A nanobody against the Cerberus CTCK domain

A phenylalanine sits on a strand of our target, with leucines, a proline and a methionine nearby. The target is the CTCK domain of Cerberus from Xenopus tropicalis, and our binder is a 124-residue nanobody. Every structure and binding effect here comes from evaluating computer models of the interface, not from measurement.

Target sequence: CKTLPFTQNIVHENCDRMVIQNNLCFGKCISLHVPNQQDRRNTCAHCLPSKFTLNHLALNCTGSNNVVKVVMMVEECACEAHKNN

Starting nanobody: QVQLVESGGGLVQAGDSLRVSCAGSGFSFRFLVMGWFRQAPGKEREFVASILPDGSTLYADSVRGRFTISRDNAESMMYLQMNSLKPEDTAVYYCAATRLADFYNTDIFDFAYWGQGTQVTVSS

Modelled complex:
């Protein structure tokens, strides 16, 4: 489970596209199923951001409205086990 | 699908403190923009406070300095600590959330997920 650099397009209706450099999370995480034991420690891990900051991006839009998009800037990724609904 | 359940409402006296809680489930809680809204009888729902995934907060002027929003991402909980309560704070308090991808700086917060509310009553 690792960070991978990528170029991210930030798009909003009637606004100029903004291009930023970010990281995505990808890679293997462990999935564990113990036979004949349900709902105890069901482990299906996902490769997710473990460390991030928020970037407030002012978009250049037609009209008078200032649009600010809050974007997660990923710094580190880790496997995180979740119980799904 | 994000599910939100409020708790901790009740009847208190003016000047008292009360803490309401919101339990989140279904989606990774730590990535949500979370907030509290309230609605008094016969009035429109109003913004109270919000908290971003990085812990930054925003308060309505009517509650700034008296209320504190916080979150516990490990327990998937959000809290509103209400101090120096006034009869005017009497309302149903709603927990709300939205994904960061859907969040914009608009004059109206457009939250996608809502709890059912918890009643807070402040008597004089």

Numbering runs sequentially along each chain, with no antibody scheme. That phenylalanine is target F52, and the nanobody's three binding loops, CDR1 to CDR3, meet the surface around it. Mutations are always in the binder, and each round builds on the best design so far.

Round 1. We begin with L52R+L100R+Y104H. Binder L52 rests on target L54, L100 on target V70 and M72, and Y104 on target H12 and K69. The variant is expected to fall far short of the starting design in binding. No reliable pose emerges; plausibly, two charged arginines suit these oily surfaces poorly.

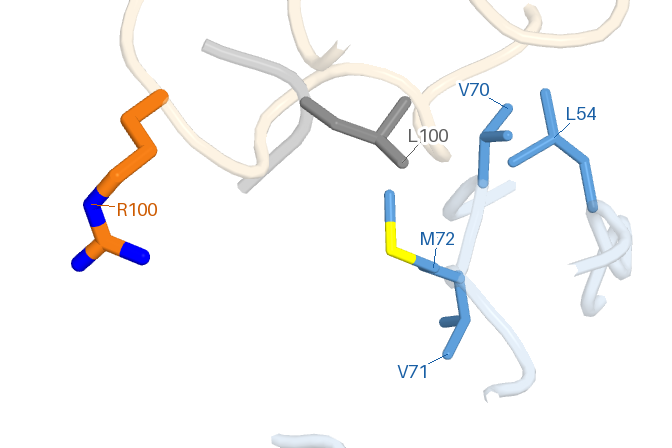
L100R overlaid on the earlier pose near target L54, V70 and M72, with the old side chain gray, the new one orange and target residues blue. In every panel, a dashed line is a polar contact in that particular model; the description keeps to bonds found in a majority of the models.

Round 2. Next comes G26N+L100D+Y104T, which revisits those two CDR3 contacts and changes G26, a residue with no steady partner. It leaves a weaker predicted binder. The pose is again uncertain, though aspartate beside valine and methionine is a reasonable suspect.

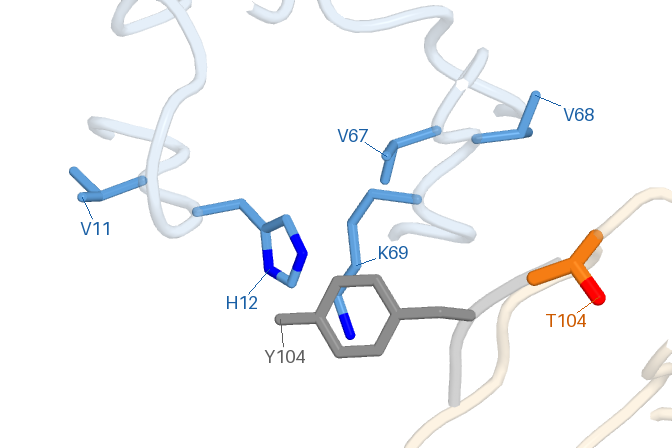
Y104T overlaid on the earlier pose near target H12, V68 and K69.

Round 3. L52M+D54L replaces two CDR2 residues that lean on target L54. Against the starting design, it loses on predicted affinity. Both newcomers are hydrophobic, like their partner, but without a trustworthy pose we cannot say why that is insufficient.

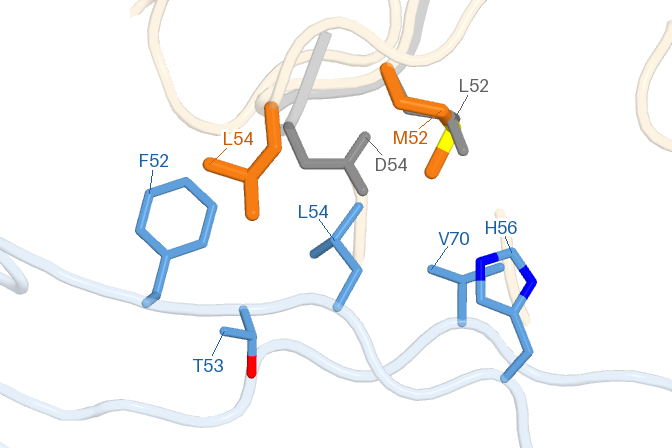
L52M+D54L overlaid on the earlier pose near target F52, L54 and H56.

Round 4. Consider S28A+F31L+A101G. S28 grazes target H82, F31 covers target L48, P49, F52 and M72, and A101 hydrogen-bonds to the backbone at target K69. The variant is predicted to associate more readily, so we carry all three forward. L31 keeps the patch except for L48, which A28 now brushes. G101 pairs backbones with target V70, while the bonds from L100 and F103 to target K69 disappear. Smaller side chains may let the loops settle differently.

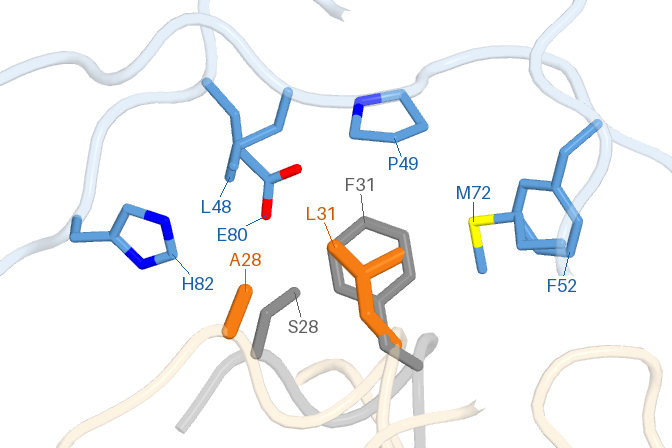
S28A+F31L beside target L48, P49, F52, M72 and H82.

Round 5. Now try R30K+Y104N. R30 packs against target E80, forms a salt bridge with it and bonds to the backbone of target P49; Y104 lies against target H12. We expect binding to fall short of the best design so far. Lysine keeps both polar links but loses the packing, and N104 only skims target H12 and V68. Either loss of contact could matter.

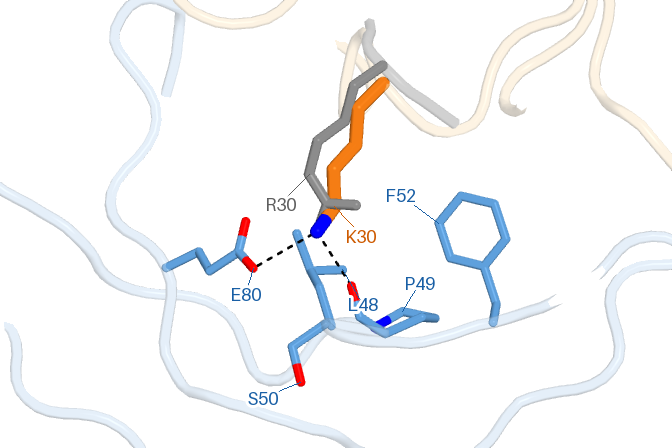
R30K beside target P49 and E80.

Round 6. L52Y+P53D changes the residues resting on target L54 and F52, respectively. It leaves a much weaker binder in the prediction. The model finds no dependable pose; I would suspect the charge beside an aromatic ring, or the loss of proline's rigidity.

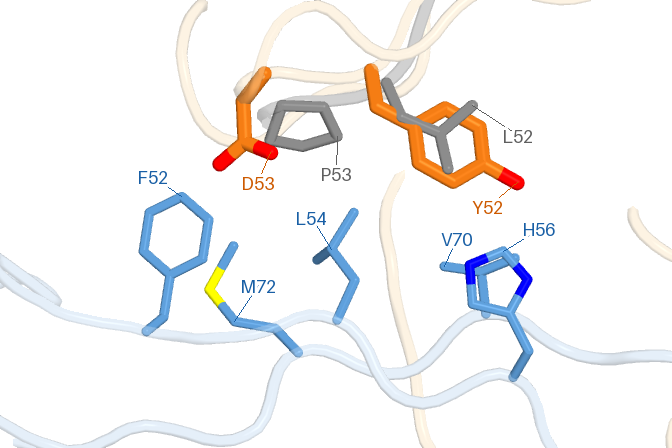
L52Y+P53D overlaid on the earlier pose near target F52, L54 and M72.

Round 7. Take L31Y+F103L. L31 sits on target P49, F52 and M72, while F103 packs on target V70 and pairs with its backbone. The variant loses heavily on predicted affinity. Its placement is uncertain, and with two contacts changed together, we cannot assign the cost.

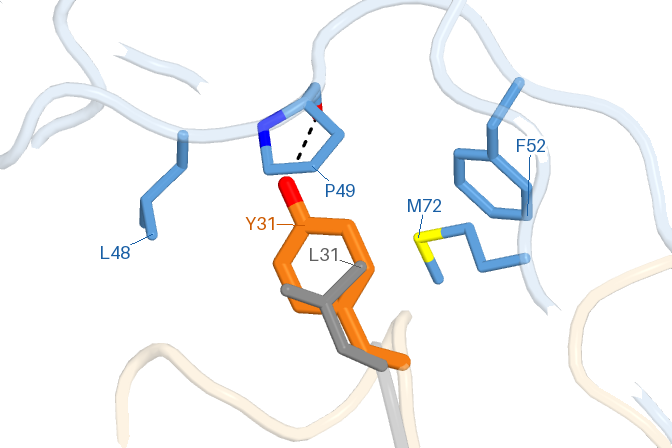
L31Y beside target L48, P49, F52 and M72.

Round 8. G26N+F103G alters the unengaged G26 and removes the ring from target V70. The modelled variant associates more readily, and both mutations stay. N26 grazes target H82, G103 barely reaches target K69 to V71, and binder F27 gains packing on target H46 and L48. Perhaps shedding bulk in CDR3 lets CDR1 sit closer, although neither mutation is isolated.

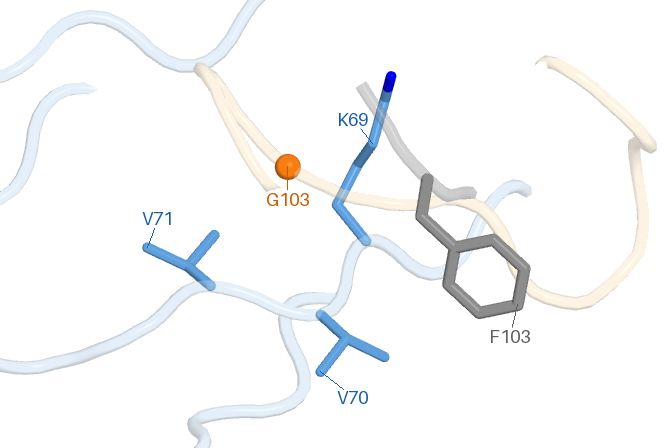
F103G near target K69, V70 and V71, with the old binder overlaid on the new pose.

Round 9. N26A+L31Y changes the light touch on target H82 and the leucine on target P49, F52 and M72. It is expected to bind far less well than the best design so far. A26 has no steady partner. Y31 adds target L48 and a hydrogen bond to the P49 backbone, but binder P53 loses target M72. The larger ring may crowd its neighbour off the patch.

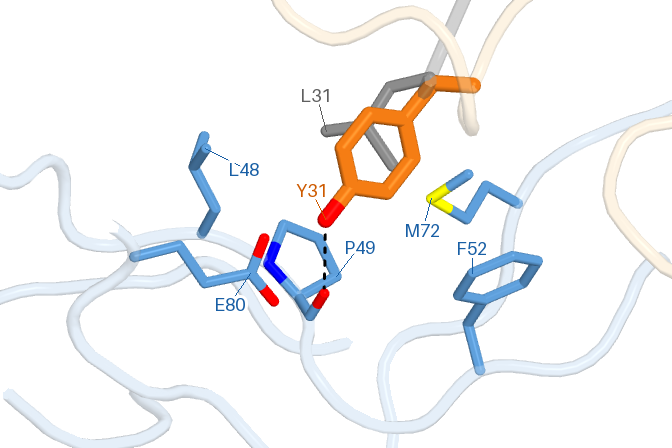
L31Y among target L48, P49, F52 and M72.

Round 10. L31Y+D102E pairs that tyrosine with a change to D102, which skims target Q8, I10 and K69. This leaves a weaker predicted binder. E102 finds no steady contact. Y31 makes the same additions, P53 again loses target M72, and R30 loses its bond to target P49. The repetition supports crowding by tyrosine.

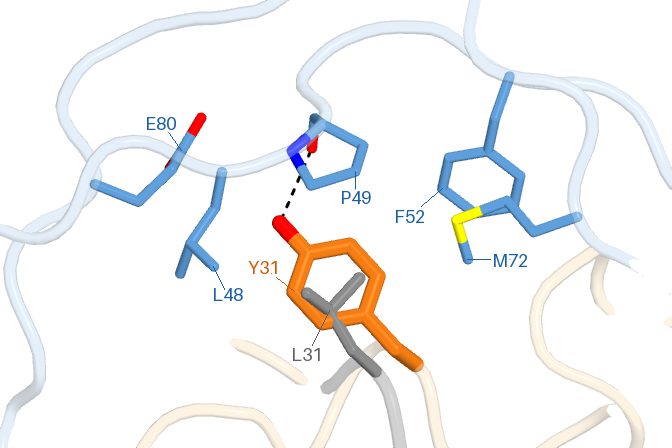
L31Y near target P49, F52, M72 and E80.

Round 11. Here is L100N+Y104V. L100 covers target V70 and M72, and Y104 now pairs backbones with target V70. The variant roughly ties on predicted affinity and is not adopted. N100 makes no steady contact, while V104 packs on V70. One change may offset the other, or L100 may matter less than its contacts suggest.

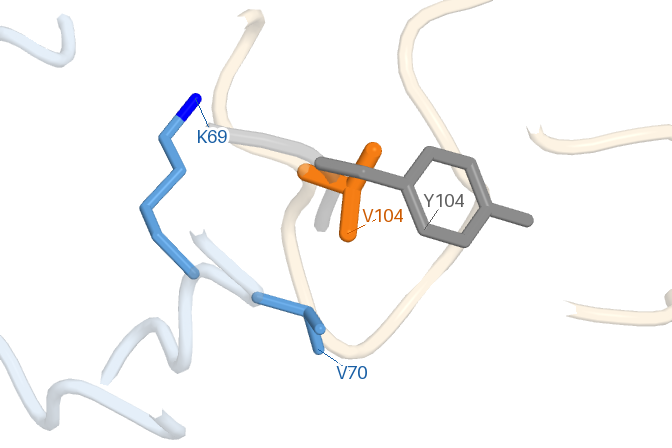
Y104V beside target K69 and V70.

Round 12. L31I+D54Y+L100M touches all three loops: L31 on the target F52 patch, D54 on target L54, and L100 on target V70 and M72. It is predicted to associate far less readily. No clear pose tells us why, but two of these swaps look conservative, so shape may count alongside hydrophobicity.

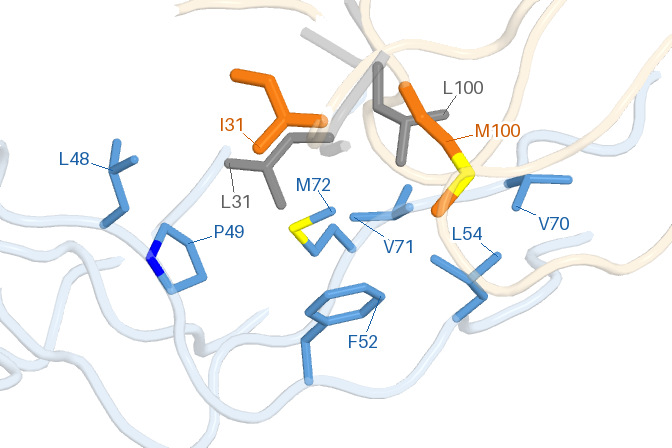
L31I+L100M overlaid on the earlier pose near target P49, F52, V70 and M72.

Round 13. In A28M+L31D, we replace the alanine on target L48 and the leucine on target P49, F52 and M72. Binding is expected to fall far short of the best design so far. The pose is unresolved, but burying a carboxylate on this nonpolar patch would probably be costly.

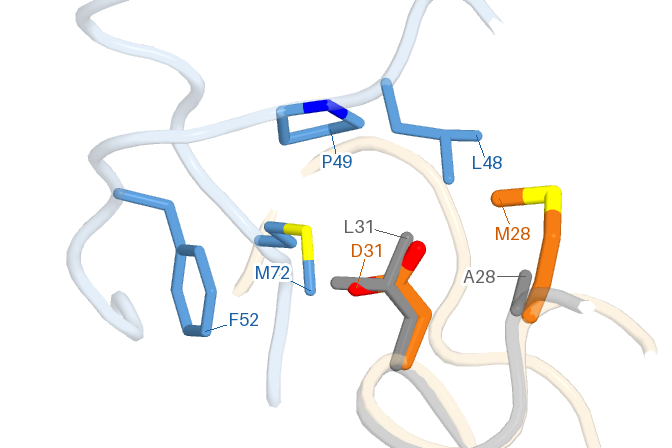
A28M+L31D overlaid on the earlier pose near target L48, P49, F52 and M72.

Round 14. L58K+T106V+D107N moves to the margins: T106 brushes target V68 and V70, and the other two have no steady partners. It leaves a stronger predicted binder, and we keep all three. None of the new residues holds a steady contact, so the contacts do not explain the gain.

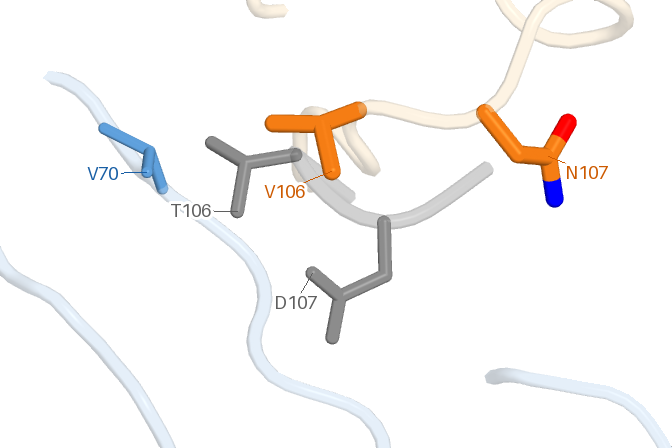
T106V+D107N near target V70.

Round 15. A28Y+L100W puts large rings where alanine meets target L48 and leucine meets target V70 and M72. The variant loses on predicted affinity. Y28 makes no steady contact, W100 keeps only M72, and binder D102 loses a hydrogen bond to target Q8. The rings seem too bulky to seat well.

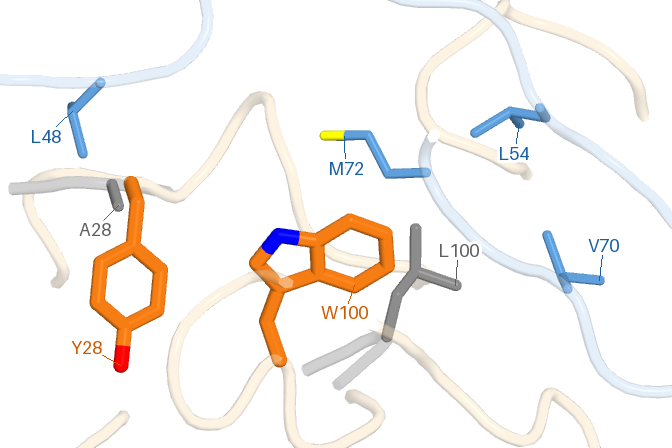
A28Y+L100W near target L48, V70 and M72.

Round 16. Now P53H+D102S+Y104K. P53 packs on target F52 and M72, D102 bonds to target Q8, and Y104 holds target V70 through backbone and side chain. The modelled variant associates far less readily. H53 trades M72 for target L54, S102 loses its partner, and K104 only grazes target H12, V67 and V68. Binder L52 and D54 leave target L54, and L100 slides there from V70. Despite a new salt bridge from binder E75 to target K83, the interface appears to have slipped.

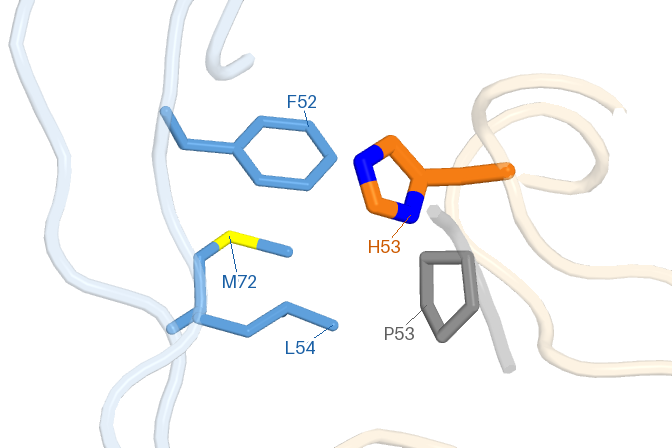
P53H beside target F52, L54 and M72.

Round 17. F27L+Y104Q removes two rings, one spanning target H46, L48 and H82, the other on target V70. We expect it to bind less well than the best design so far. L27 reaches only H82, and Q104 keeps the backbone bond without the packing. Reduced nonpolar coverage is the likely cost.

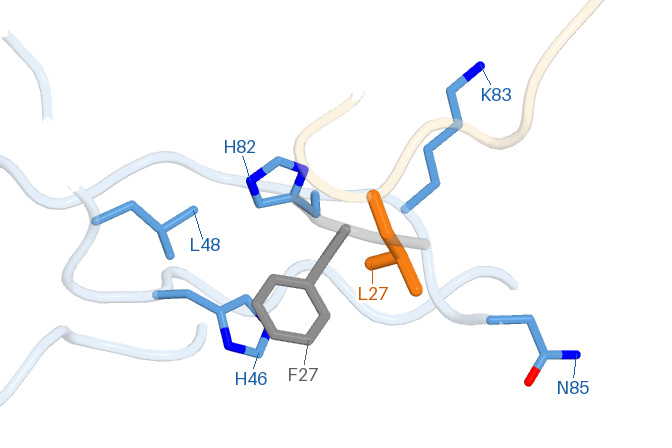
F27L beside target H46, L48 and H82.

Round 18. A28G+P53K changes the residues on target L48 and on target F52 and M72. It leaves a much weaker predicted binder, with no settled pose. Like aspartate and histidine before it, lysine may lack the compact, rigid fit of proline.

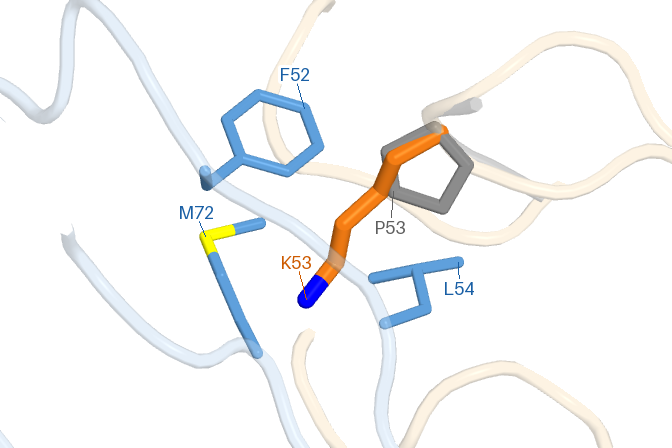
P53K overlaid on the earlier pose near target F52, L54 and M72.

Round 19. I108N+F109P replaces two CDR3 residues with no steady target contact. The variant wins on predicted affinity, and both mutations are kept. Neither gains a partner, but binder V106 now packs on target V70, suggesting an indirect effect on loop shape.

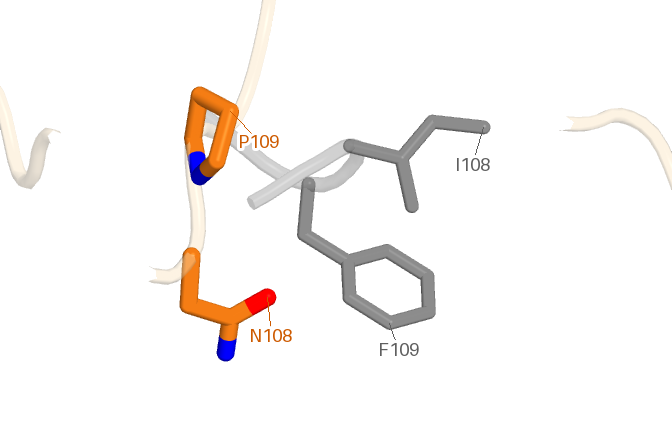
I108N+F109P, with the old binder overlaid on the new pose and no target residue close enough to draw.

That last variant is our best overall, combining rounds 4, 8, 14 and 19. It is predicted to bind far better than the start, with a confidently modelled interface.

Final nanobody: QVQLVESGGGLVQAGDSLRVSCAGSNFAFRLLVMGWFRQAPGKEREFVASILPDGSTKYADSVRGRFTISRDNAESMMYLQMNSLKPEDTAVYYCAATRLGDGYNVNNPDFAYWGQGTQVTVSS

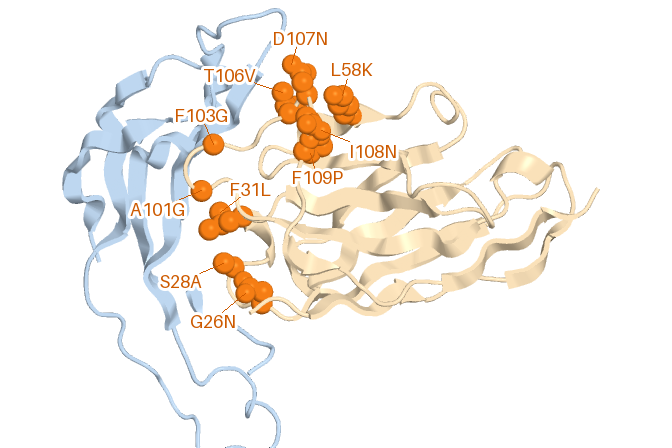
The final complex, with the target pale blue, the binder pale orange and side chains that differ from the start as orange spheres.

So what does this target want? The predictions favor compact nonpolar residues on target F52 and M72, supplied by binder L31 and P53, with L52 and D54 against target L54. Beside them, they favor an aromatic F27 across target H46, L48 and H82, a small A28, and a positive R30 reaching target E80 and the P49 backbone.

In CDR3, they favor glycines at 101 and 103 and nonpolar cover for target V70 from L100, Y104 and V106, although L100 may be replaceable. Y104 and V106 also pair backbones with target V70 and V68, while G101 and D102 bond to target Q8, and N107 to the backbone of target N66.

Since mutations always came in groups, these preferences remain inferences. The predictions argue against charge at binder 31, 53 or 100, tyrosine at 31, bulk at 28 and replacing P53. They also favor exploring residues just outside the interface, which may shape how the loops meet the target.